# A minibinder against a bacterial cytochrome P460 domain

The binder covered a surface of a bacterial cytochrome P460 domain-containing protein where short helices flank a hydrophobic stretch of sheet, with loops around the rim. It had 77 residues, arranged as three helices and a tail.

Target sequence: MMRGSRLLTLLGGTLLALSTLPLRPTPAADPVPYPKGYRQWTHIKSMVIQPGHPLFEAFGGIHHIYANPKALTAYQKGAPFPDGSVIVFDLLEAKAEDGALVEGARKVVGVMVKDRRRYASTGGWGFEGFKGDTQERVVQDMNQCFGCHMSAKDTDYVFSRYRP

Starting binder: DEDEDEDMRKFIRLFQKLVRLVKKKRRNGGGDEDDERKVRRAKRELFKHIKKMIKKYGDKLAYPVIMTFPMFDMLLL

Predicted starting complex, target first:
Amino acid sequence: MMRGSRLLTLLGGTLLALSTLPLRPTPAADPVPYPKGYRQWTHIKSMVIQPGHPLFEAFGGIHHIYANPKALTAYQKGAPFPDGSVIVFDLLEAKAEDGALVEGARKVVGVMVKDRRRYASTGGWGFEGFKGDTQERVVQDMNQCFGCHMSAKDTDYVFSRYRP
Amino acid sequence: DEDEDEDMRKFIRLFQKLVRLVKKKRRNGGGDEDDERKVRRAKRELFKHIKKMIKKYGDKLAYPVIMTFPMFDMLLL
């Protein structure tokens, strides 16, 4: 059912084609691409999760968040993030060496890509994680990722803040 | 597979509960002992479940939790 003008319906020979146009399906969730060159993007913030933290076994280490230019504008101006925004979560082991914490092996590269048409069912965000340096994809169901990110709707589903 | 989905749904529910309680605590200005107690309990429940999932599924299931990594800033506040 179109809310369009009945004049479009009355344009005759094409009338039935307009009234029978299929509903545009939500685009299938396309794979989120590996964010080539992300280490050259703007660093948003870091955090270290150290031994003693309840989640150290899974998420311990040093993580960095990077944003491409489009995502950075939204971080600086406040949401919403424009289509083409890419946010990267780069998690590495942290090794204690002589009173310093030094980056070790990469554990995962998490990626969020904004594309309202492609990822309509998950708030306009595609989600993926790449294991270590292997580019092996780990997300099976973006709805599971979105289930948590829904809690950040007021900031366009992004939890992190820019640390200038 | 279906057990994995159920564990993930529980993870999401516990996560959403914790975020809701943290937001309520912040709206109340912090310092309400009832708010503090509820947040601490919700954190323990969530972290216990995450540890259980990691032990049960290992790296295979780490990625749904990984997509919540930006939340650590909020949870550690």
């Amino acid at each position: 059912m179109m809310r369009g003008s009945r004049l479009l319906t009355l344009l005759g020979g094409t009338l039935l084609a307009l009234s029978t146009l299929p509903l545009r399906p939500t685009p299938a969730a396309d794979p989120v691409p590996y964010p080539k060159g992300y280490r050259q993007w703007t660093h948003i913030k870091s955090m270290v999760i150290q031994p003693g933290h309840p989640l150290f076994e899974a998420f311990g280490g040093i993580h960095h968040i990077y944003a491409n230019p489009k995502a950075l504008t939204a971080y600086q101006k406040g949401a919403p993030f424009p289509d083409g925004s890419v946010i990267v979560f780069d998690l590495l082991e942290a090794k204690a060496e002589d009173g310093a914490l030094v980056e070790g092996a990469r554990k995962v590269v998490g990626v969020m890509v904004k594309d309202r048409r492609r990822y309509a069912s998950t708030g306009g965000w595609g989600f993926e994680g790449f294991k270590g340096d292997t580019q092996e994809r780990v997300v099976q169901d973006m709805n599971q990722c979105f289930g948590c990110h829904m809690s950040a709707k007021d900031t366009d589903y992004v939890f992190s803040r820019y640390r200038p | 597979d279906e057990d994995e989905d159920e564990d993930m749904r529980k993870f999401i529910r516990l996560f959403q509960k914790l975020v809701r309680l943290v937001k309520k605590k912040r709206r109340n200005g912090g310092g309400d002992e009832d708010d503090e107690r509820k947040v601490r309990r919700a954190k323990r429940e969530l972290f216990k479940h995450i540890k259980k999932m990691i032990k049960k599924y290992g790296d295979k299931l780490a990625y749904p939790v990984i997509m919540t990594f930006p939340m650590f800033d909020m949870l550690l506040l």

All structures and effects on binding were computed predictions, never measurements. Each mutant was compared with the parent sequence, the best design up to that point.

## Helix 3 and the tail

The binder received A62K+P64M+T68S, and the predicted outcome was an improvement. In helix 3, Lys62 lay against target Phe59 and Lys107, where alanine had only grazed Phe59. Met64 found no lasting partner, and Ser68 loosened the contact with target Cys148. Losing proline may have steadied the helix, but no substitution was tested alone. All three were carried forward.

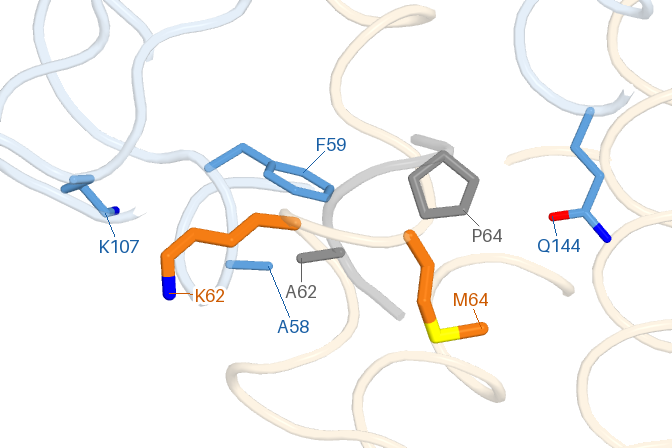
A62K and P64M near target Phe59, Lys107 and Gln144, with old side chains gray, new ones orange and target residues blue. Here and below, any dashes link polar atoms that lie close in one sampled model; the discussion ignores those that don't recur across predictions.

Applied to this parent sequence, M71G was predicted to be neutral. Removing the tail methionine nearly erased its contact with target Phe159, suggesting that the side chain contributed little. The mutant was set aside.

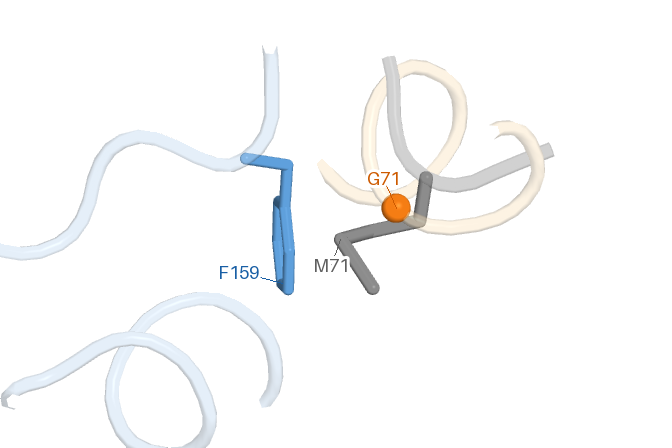
M71G beside target Phe159.

In silico, P70A+M71G+L76M raised affinity. Ala70 kept proline's contact with target Phe89, Gly71 formed a backbone hydrogen bond with target Ser160, and Met76 lost leucine's contact with target Met47. Since M71G alone had been neutral, the gain apparently needed at least one companion, perhaps to free the tail's backbone. This became the parent sequence.

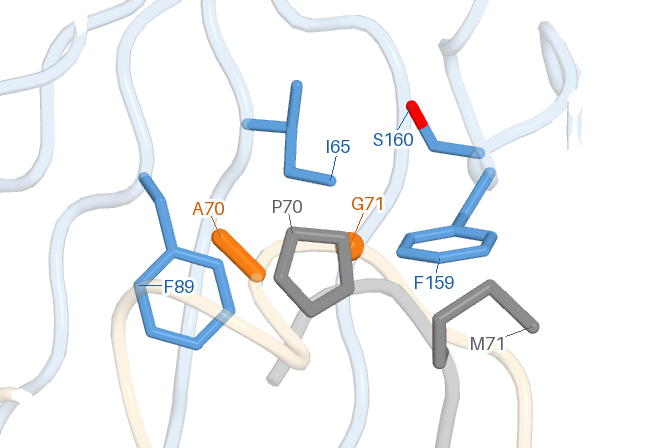
P70A and M71G near target Phe89, Phe159 and Ser160.

## Helix 2 and neighboring contacts

F47Y brought no predicted change in binding and was not kept. This helix 2 ring rested on target Pro54 and Leu55 with or without the hydroxyl.

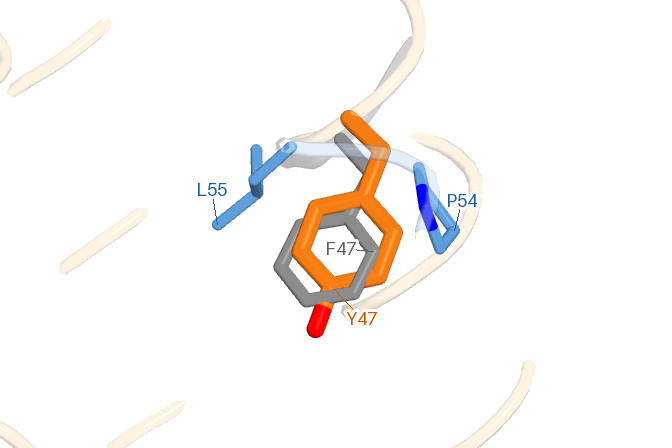
F47Y beside target Pro54 and Leu55.

I12S+I54W+S68N was predicted to be severely detrimental and was discarded. In helix 1, Ser12 largely gave up isoleucine's packing against target Gln144 and Gly147. Trp54 gained a hydrogen bond to target Glu57, and Asn68 still met target Cys148. The lost hydrophobic cover at position 12 was a plausible cause, though not an isolated one.

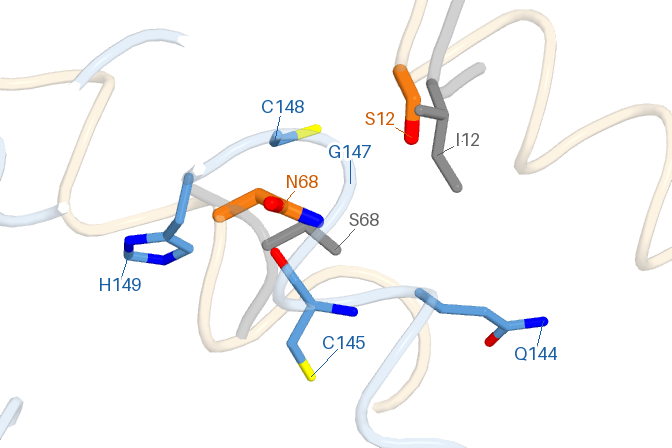
S68N and I12S near target Gln144, Gly147 and Cys148.

F47V+V65K+F72M lowered computed affinity and was dropped. Val47 kept target Pro54 but lost Leu55, Lys65 lost valine's contact with target Phe59, and Met72 moved from target Phe159 to Phe59 and Phe89. Putting a charge at a hydrophobic contact may have hurt, but the whole binder shifted, obscuring individual effects.

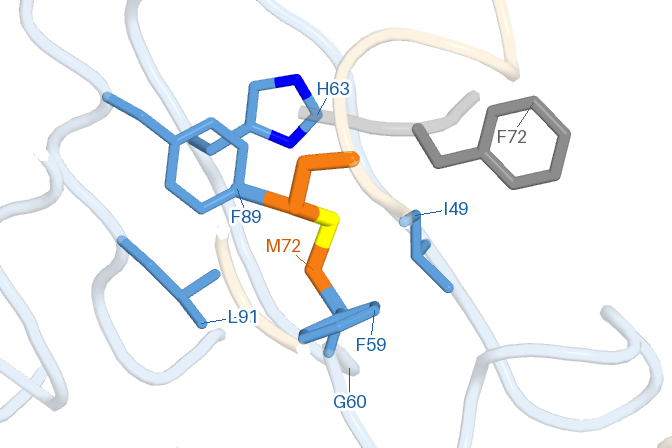
F72M near target Phe59 and Phe89, with the old binder laid onto the new pose.

## Around target Phe159 and Phe59

With F72A, the predicted outcome was an improvement. Alanine still touched target Phe159. Binder Met76 gained contact with target Phe59 and a backbone hydrogen bond to His53, although binder Gly71 lost its bond to target Ser160. Removing the ring may have let the tail settle differently. F72A joined the parent sequence.

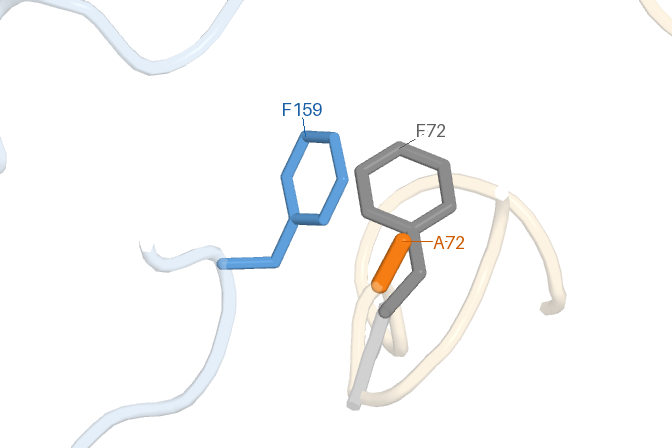
F72A beside target Phe159.

F15K was predicted to be strongly detrimental and was rejected. In helix 1, lysine reached the same target residues as phenylalanine, Cys148 and Phe159. A flexible, charged chain was probably a poor replacement for a ring against these nonpolar groups.

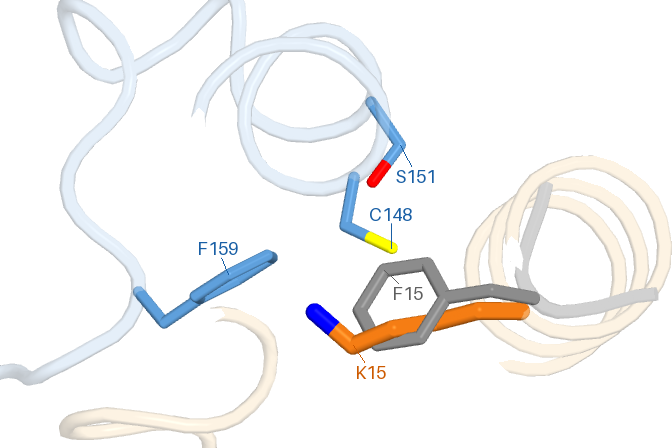
F15K near target Cys148 and Phe159.

In silico, I66A sharply lowered affinity, so isoleucine stayed. From helix 3 it had nestled among target Ala58, Phe59, Phe89 and Val108, whereas alanine only brushed Phe59 and Val108. The substitution likely left a hydrophobic pocket unfilled.

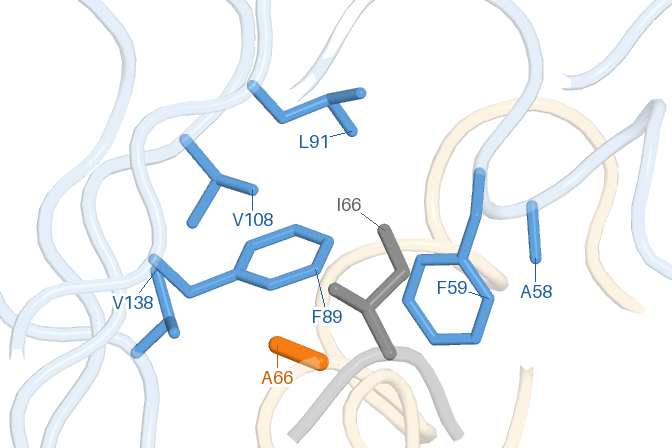
I66A among target Ala58, Phe59, Phe89 and Val108.

Y63F left predicted binding essentially unchanged and was not adopted. Both helix 3 rings lay against target Val108, Lys131 and Val138, so the hydroxyl appeared dispensable.

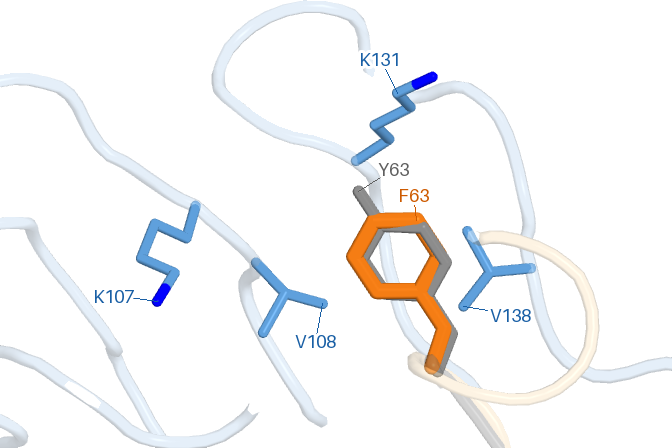
Y63F near target Val108, Lys131 and Val138.

## Along the target's Cys148 helix

Applied to helix 1, Q16Y was predicted to be detrimental and was dropped. Tyrosine retained glutamine's hydrogen bond to the backbone of target Gly147 and added contacts with Met150 and Ser151. These contacts did not explain the decline.

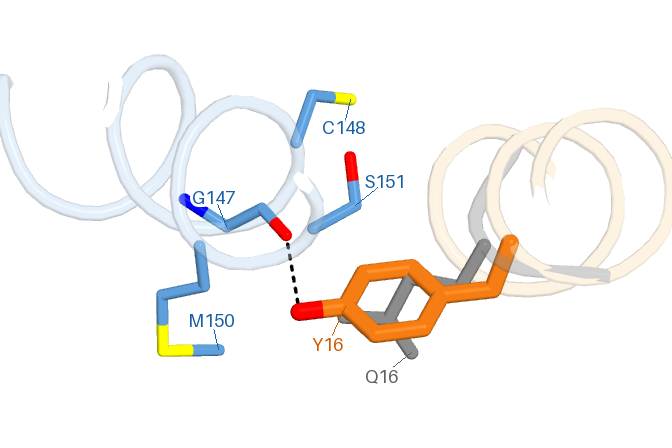
Q16Y near target Gly147, Met150 and Ser151.

V19L+K23R+D73N greatly reduced modelled affinity and was discarded. Leu19 and Arg23 preserved helix 1's contacts with target Ser151, but lysine's salt bridge to target Asp154 disappeared. In the tail, Asn73 lost aspartate's salt bridge to target Lys45, while binder Ile66 withdrew from target Phe89 and Val108. Any of these losses could have contributed.

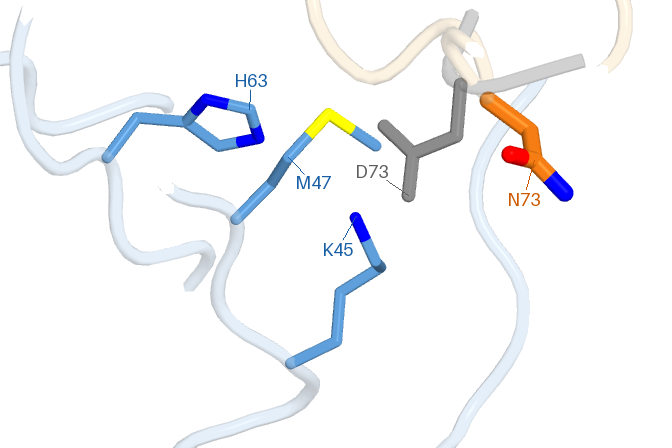
D73N near target Lys45, Met47 and His63.

For M8R+I54Y+M67I, the predicted outcome was a steep decline. Arg8 largely lost methionine's contact with target Gln144, and Tyr54 leaned on target Glu57. Ile67 kept the backbone hydrogen bond to target His149 but met Cys145 and Cys148 instead of Gly110, Glu128 and Val139. The branched chain may have lacked methionine's reach, although the binder also shifted and no single cause could be assigned. The parent sequence stood.

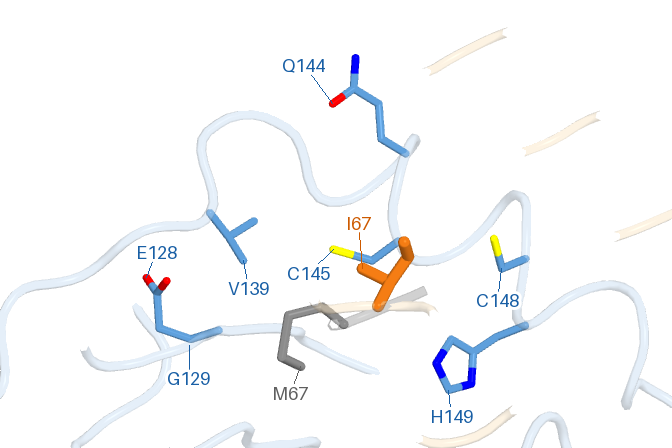
M67I near target Glu128, Val139, Cys145, Cys148 and His149.

F47H+S68A+F69Y was predicted to be neutral and was not retained. His47 still covered target Pro54 and Leu55, and Tyr69 still covered target Leu55 and Phe59. Ala68 stayed against target Cys148 and added a backbone hydrogen bond to His149. Similar shapes seemed to suffice, though opposing effects could have cancelled.

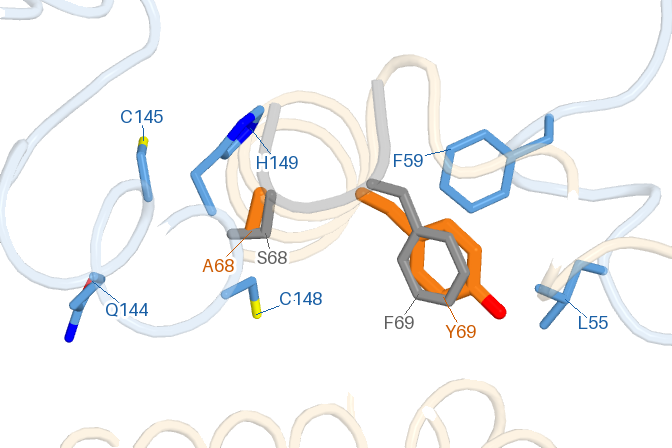
S68A and F69Y near target Leu55, Phe59, Cys148 and His149.

In silico, F11W weakened binding, so phenylalanine remained in helix 1. Either ring touched target Cys148, but with tryptophan, binder Met64 lost target Val139 and binder Met76 lost its bond to target His53. The larger ring may have disturbed the fit elsewhere.

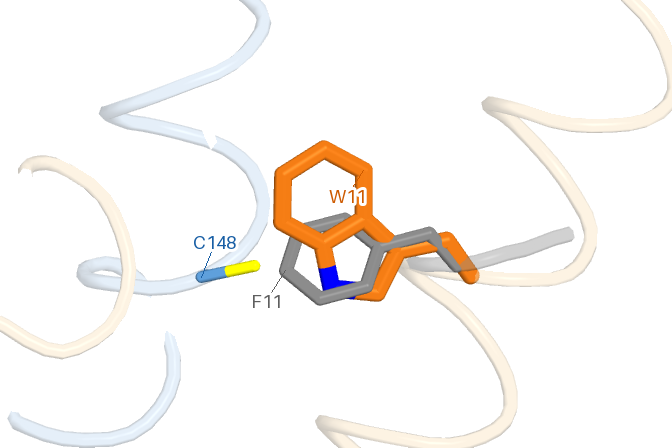
F11W beside target Cys148.

## Helix 3 and the rim

F69M produced a predicted improvement and was carried forward. Methionine kept target Phe59 but released Leu55. Meanwhile, binder Ile54 settled against target Glu57 and Ala58, and binder Lys60 gained a backbone hydrogen bond to target Gln140. A flexible chain may have allowed closer seating than a phenylalanine or tyrosine ring.

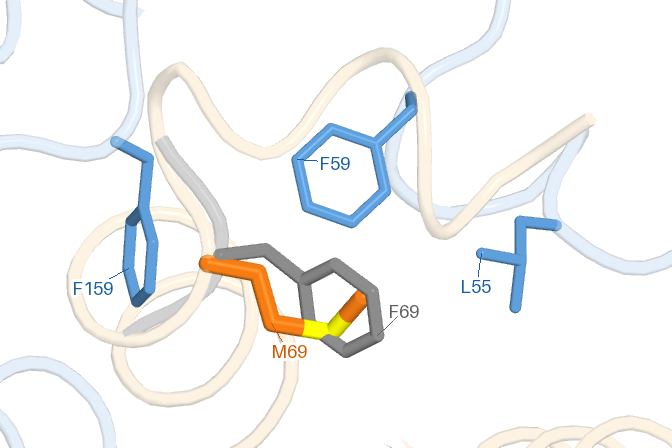
F69M near target Leu55 and Phe59.

D59E was predicted to be neutral and was left out. In helix 3, the longer glutamate formed a salt bridge with target Lys131, which aspartate had scarcely reached, but binder Lys60 lost its bond to target Gln140. The two effects may have offset each other.

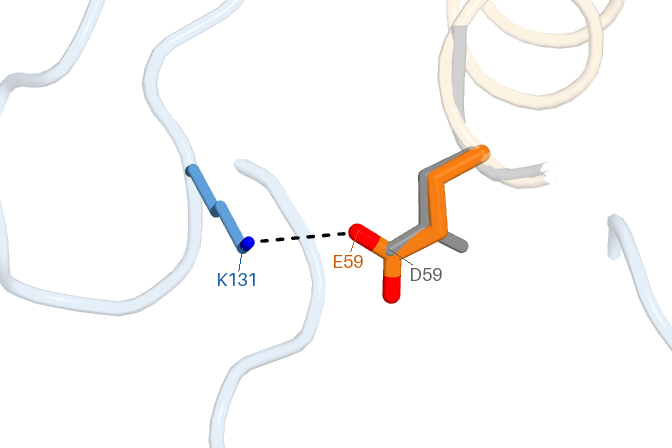
D59E beside target Lys131.

## What the target wanted from a binder

The best design combined A62K+P64M+T68S+F69M+P70A+M71G+F72A+L76M. It had a confidently modelled interface and was predicted to bind far better than the starting binder.

Best sequence: DEDEDEDMRKFIRLFQKLVRLVKKKRRNGGGDEDDERKVRRAKRELFKHIKKMIKKYGDKLKYMVIMSMAGADMLML

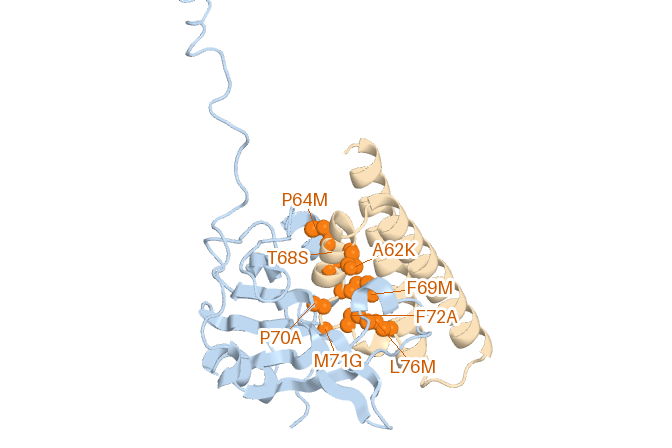
The final complex, with the target pale blue, the binder pale orange and side chains that differ from the start as orange spheres.

The predictions most clearly favored two hydrophobic anchors on the binder: Ile66, filling the pocket by target Phe59, Phe89 and Val108, and Phe15, against target Cys148 and Phe159. Shrinking the first or charging the second was very costly. Binder Phe11 and Gln16 fared better than bulkier aromatics.

The predictions also favored flexible methionine at binder position 69 and a tail with small residues at 70 to 72, while positions 47 and 63 tolerated alternative rings. Evidence from combined substitutions alone supported keeping binder Ile12, Val65 and Met67, preserving the charge pairs from binder Lys23 to target Asp154 and binder Asp73 to target Lys45, and avoiding large aromatics at binder position 54. Extra contacts at the rim did not by themselves ensure better predicted binding.